A nanobody against a Spo0A C-terminal domain

A methionine at the very tip of the target chain reaches out from a mostly helical site and, in our starting model, nestles against the nanobody's framework. The target is a sporulation initiation factor Spo0A C-terminal domain-containing protein from an uncultured Intestinimonas species. All the structures and outcomes we will see are computed, and none is measured.

Here is the target: MPMKMSHIEDELRAIGVTPRYRGYAQAALAIELVLEDNTRLCGIMKEVYWEVADLCGCSRYAVERNLRTISHRAWRAAPERLREIAGYPMSASPTASELIAILALYIRRQDAVLSPAAPAAPG

And here is the starting nanobody: QVQLQESGGGLVQAGGSLRLSCAASGTIDDIKIVGWYRQAPGKERELVASILLYDITNYADSVKGRFTISRDNAKNTVYLQMNSLKPEDTAVYYCAVSRNLSPFRGGGPDYWGQGTQVTVSS

Numbering runs sequentially along each chain, with no antibody scheme, and mutations are always in the binder. Beyond that methionine, M1, the target offers a hydrophobic patch around L29, L33 and L55, bordered by acidic residues. Each trial starts from, and is compared with, the best design so far.

We begin with I28V, L52F, T57V and R99F, which give a large predicted loss. Binder positions 28 and 52 still meet target P2 and L55, while 57 and 99 stay peripheral, so the contacts offer no explanation.

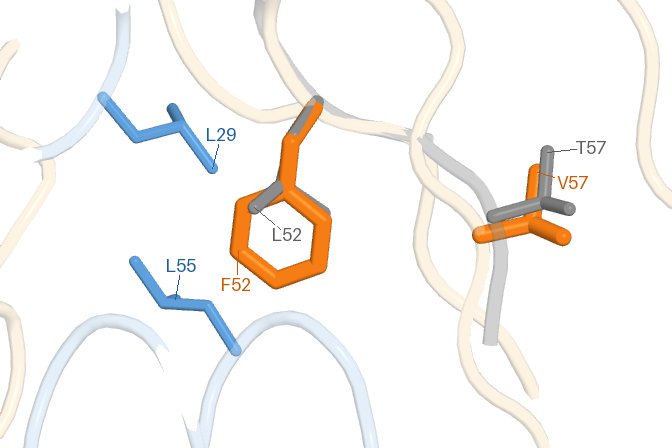
L52F and T57V near target L29 and L55, with old side chains gray, new ones orange and target residues blue. Only one of the repeated predictions is pictured each time, with dashes for its possible hydrogen bonds; the discussion ignores those that don't recur across predictions.

The second trial, I28F, I31L, L53Y and Y54H, is predicted to weaken binding. The binder's new tyrosine trades target E32 for M5. Its histidine picks up M5, Y24 and A25 but leaves L29, perhaps uncovering part of the hydrophobic patch.

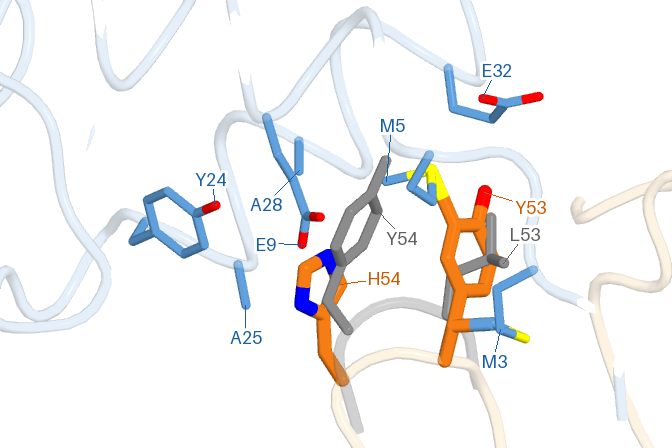
Y54H and L53Y with target M3, M5, E9, Y24, A25, A28 and E32.

L52I, Y54V, I56S and R99Y bring a large predicted loss, and the model cannot place the binder reliably. Shrinking binder Y54 and I56 together plausibly removes much of CDR2's cover over target L29.

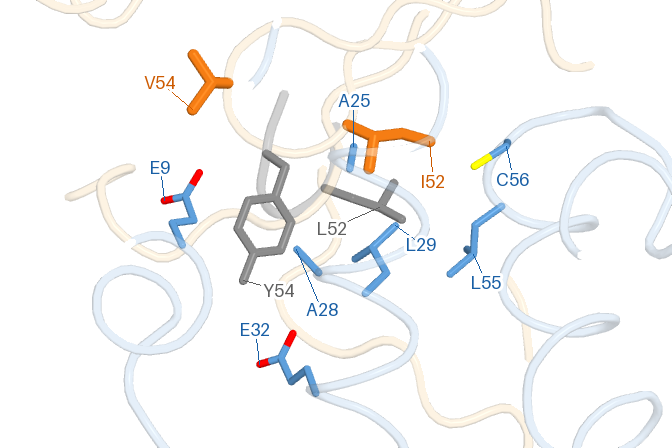
Y54V and L52I with target E9, A25, A28, L29 and L55.

Next, L52A with G106R yields a predicted gain. In CDR2, the alanine only grazes target L55, but binder I56 now reaches that leucine, and binder N58 hydrogen-bonds to the backbone of target D54. Less bulk may let the loop settle, and the new CDR3 arginine, brushing target E36, may suit the acidic surroundings. We cannot divide the credit, and both carry forward.

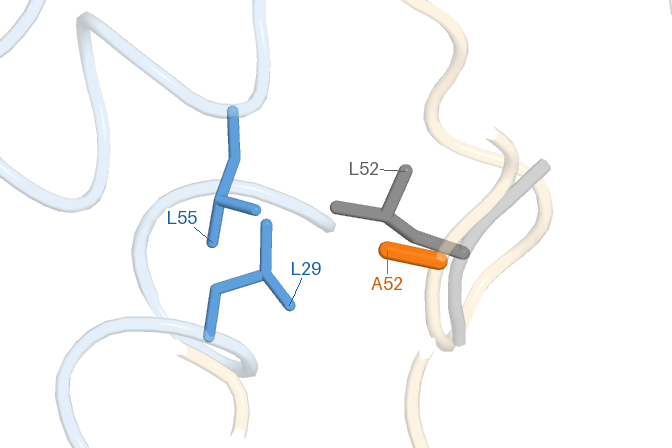
L52A beside target L29 and L55.

Y54H, N58S, V97I and L101K are predicted to weaken binding greatly, leaving no dependable pose. Binder Y54 and L101 both lay against target L29, so making both more polar may undermine the hydrophobic contact.

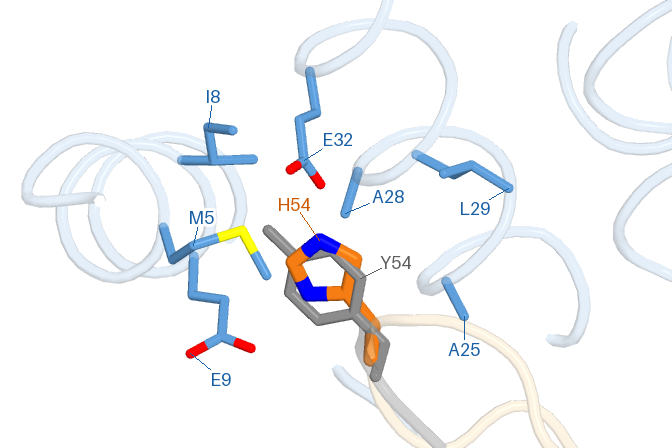
Y54H with target M5, E9, A28, L29 and E32.

With T57A, N58Q, S102I and R105S we get a predicted loss. The glutamine extends its contacts along the target backbone, but CDR3 gives up its hydrogen bonds to target E51 and E36 and its salt bridge to E47, which may cost more.

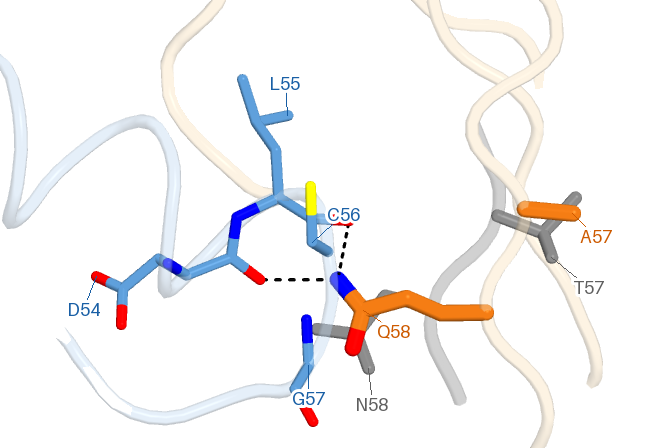
N58Q and T57A beside target D54, L55, C56 and G57.

V34F, L53Y, R105Y and R106N produce a large predicted loss. Binder position 34 leaves target M1, position 53 moves from target E32 to P2 and M5, and the salt bridge to target E47 disappears. Removing both arginines probably suits this acidic surface poorly.

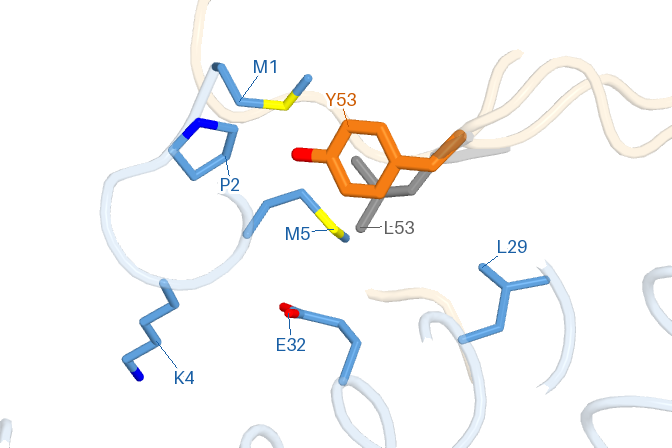
L53Y with target P2, M5, L29 and E32.

The pair A52D and S102T is predicted to weaken binding sharply. The aspartate puts a charge beside target L29, likely an unwelcome one, and binder I56 loses target L55. The threonine touches target E51 without the serine's hydrogen bond.

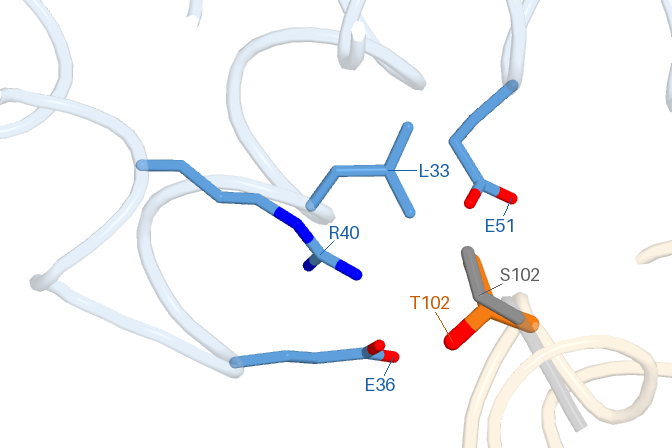
S102T among target L33, E36, R40 and E51.

Y54R with L101R is another large predicted loss, with no trustworthy pose. Although the target is acidic nearby, these positions face its leucines, where charged groups are probably hard to bury.

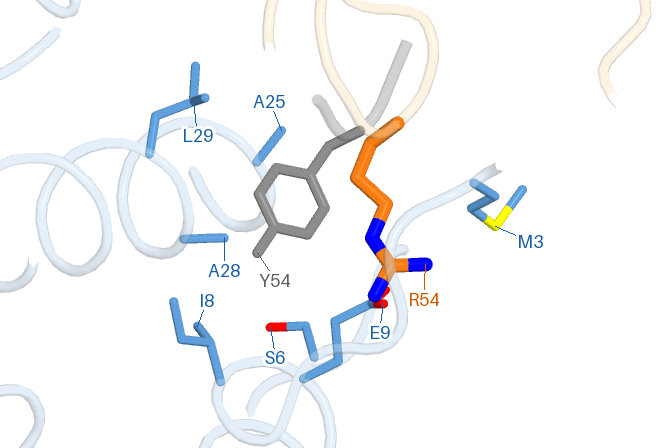
Y54R, laid onto the earlier design's pose, with target E9, A25, A28 and L29.

L101K alone gives a predicted loss. The binder's leucine rested against target L29, E32, L33 and L55, and its backbone hydrogen-bonded to E36. The lysine keeps none of this and merely skims target R40 and E51, suggesting that a long, charged side chain cannot occupy this spot.

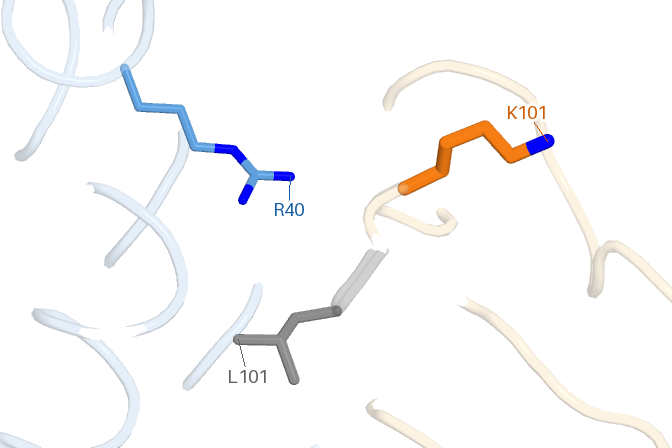
L101K near target R40, with the old binder laid onto the new pose.

For N58H and S102D, the predicted loss is large. The histidine keeps the bond to the backbone of target D54 but lets go of C56. The aspartate forms a salt bridge with target R40, yet sits close to E51, and that repulsion may outweigh the attraction.

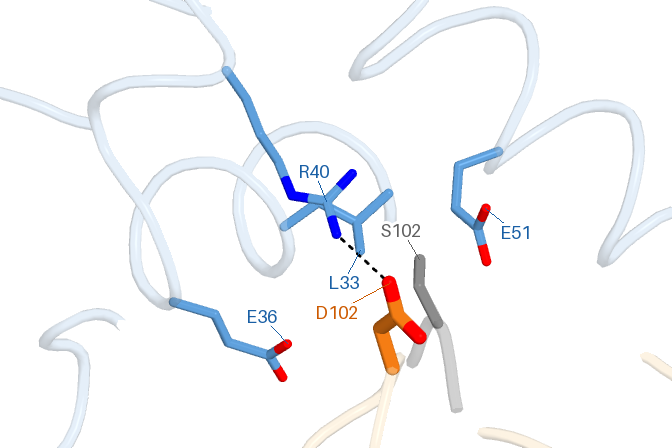
S102D among target L33, E36, R40 and E51.

L101Q is predicted to weaken binding too. The glutamine touches only target E36, abandoning the leucines and the backbone hydrogen bond, and binder K32 loses its salt bridge to target E32. Even an uncharged side chain, it seems, can slip out of this spot.

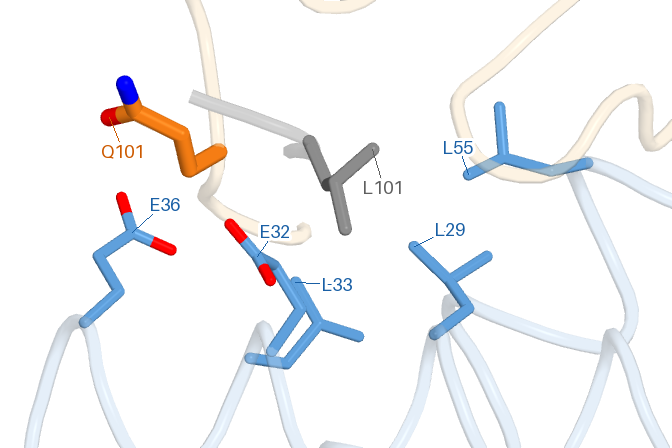
L101Q with target L29, E32, L33, E36 and L55.

I33V, in CDR1, delivers a predicted gain and carries forward. The isoleucine only brushed target L55, whereas the shorter valine sits against it, perhaps allowing a closer approach. Binder I31 also gains target M1 and binder F104 gains target D54, although the salt bridge to target E32 goes.

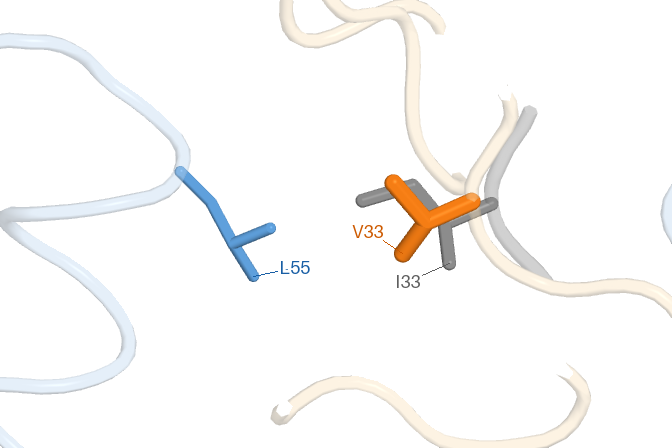
I33V beside target L55.

Combining L53F and L101V leads to a large predicted loss. The phenylalanine reaches target M5 and L29, while binder Y54 loses L29, as though displaced. Binder V101 and V33 both lose target L55, so that side of the patch may be left poorly covered.

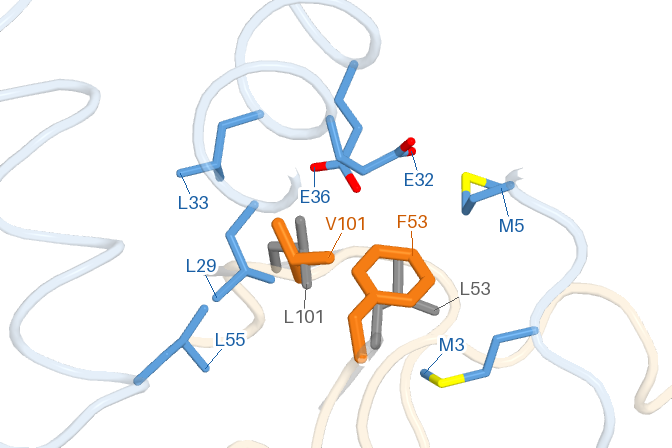
L101V and L53F with target M3, M5, L29, E32, L33 and L55.

I56V, N100S, S102A and P103G together are predicted to strengthen binding, and all four carry forward. The valine releases target A25 but retains L29, L55 and C56. Binder S100 gains a hydrogen bond to target E36, while A102 gives up the serine's bonds to target R40 and E51 and simply touches E51. Both CDR3 arginines now pair with E51, leaving target D54 and D37 as salt-bridge partners behind. The glycine makes no lasting contact but may let the loop rearrange. No single mutation can claim the gain.

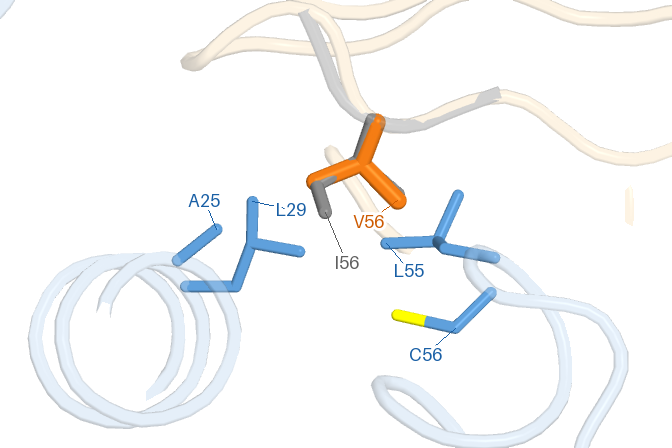
I56V with target A25, L29, L55 and C56.

The reversal V33I leaves predicted binding essentially unchanged, and the valine stays. Contact with target L55 loosens and binder Y54 loses target E32, but binder K32 regains its salt bridge there. Valine's earlier advantage may therefore depend on the surrounding loops.

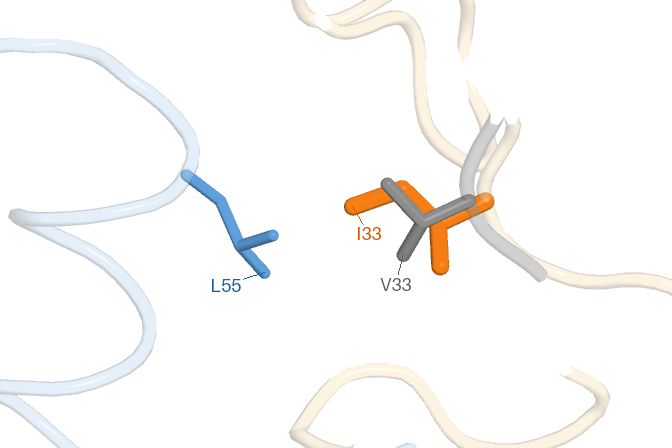
V33I beside target L55.

From K32R, Y54T, V56Y and S100H comes a large predicted loss. The arginine switches from target E36 to E32, and the histidine forfeits the hydrogen bond to E36. The threonine loses target E9, A28 and E32, while the tyrosine leaves L29 and L55 to reach R22 and Q26. Both the hydrophobic and polar contacts appear to suffer.

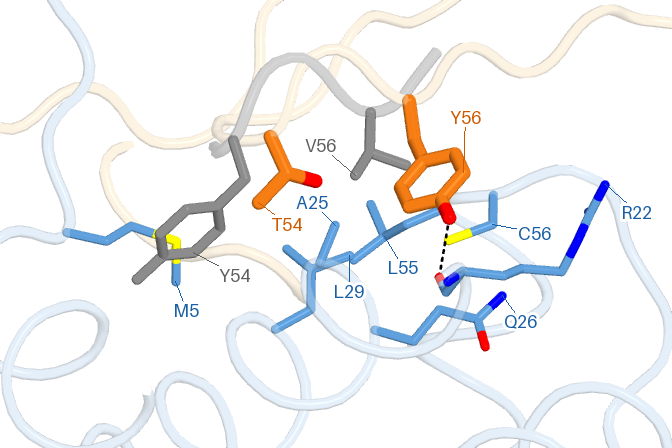
Y54T and V56Y with target M5, R22, A25, Q26, L29, L55 and C56.

L101N makes no appreciable difference to predicted binding, so the leucine stays. The asparagine loses target L29, E32 and L55, and binder K32 loses target E36. Unlike lysine and glutamine, however, asparagine keeps target L33 and the backbone bond to E36, and adds a side-chain bond there. That may compensate, though the neighboring residues have also changed since those trials.

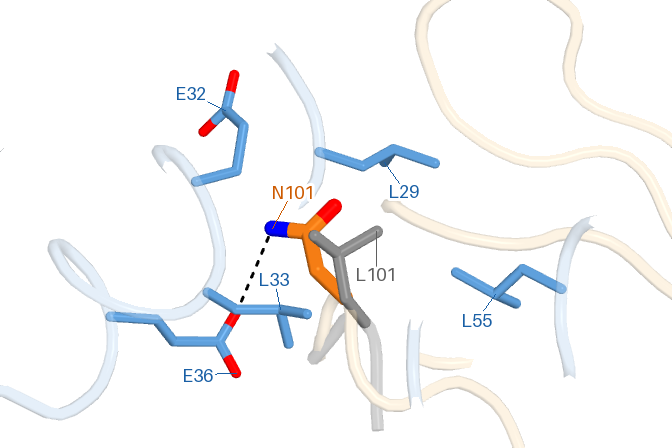
L101N with target L29, E32, L33, E36 and L55.

The best design overall thus carries I33V, L52A, I56V, N100S, S102A, P103G and G106R. It shows a large predicted gain over the start, with a confidently modelled interface.

Its sequence is: QVQLQESGGGLVQAGGSLRLSCAASGTIDDIKVVGWYRQAPGKERELVASIALYDVTNYADSVKGRFTISRDNAKNTVYLQMNSLKPEDTAVYYCAVSRSLAGFRRGGPDYWGQGTQVTVSS

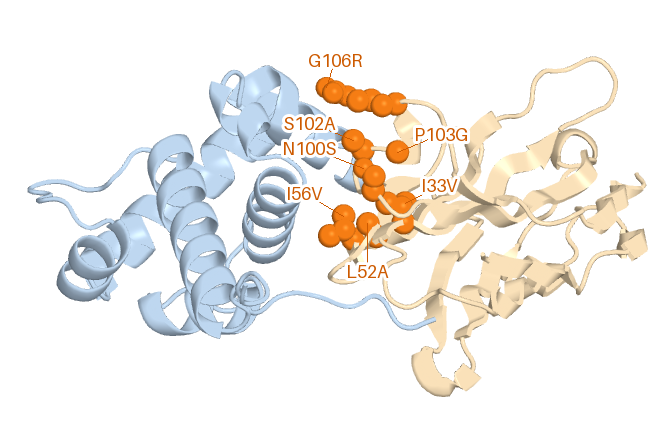
The final complex, with the target pale blue, the binder pale orange and side chains that differ from the start as orange spheres.

So what does this target want? The predictions favor covering its L29, L33 and L55 with binder Y54, L101 and compact aliphatic residues at 33 and 56. Every design replacing Y54 fares worse, though that mutation never comes alone. Position 101 favors leucine, or tolerates an asparagine that keeps its hold on target L33 and E36. The target's N-terminal tail rests against binder L53, V34 and the framework, including a backbone hydrogen bond from D72 to target M1.

Around the acidic border, the predictions favor hydrogen bonds and positive charge: binder K32 and S100 for target E36, N58 for the backbone of target D54, and R105 and R106 for target E51 and E47. Small residues at binder 52 and 102 accompany gains, though always alongside other mutations. Lysine and glutamine at 101 are the clearest things to avoid. On the weaker evidence of combined mutations, the predictions also disfavor aromatics at 53, aspartate at 52 or 102, and removing the CDR3 arginines.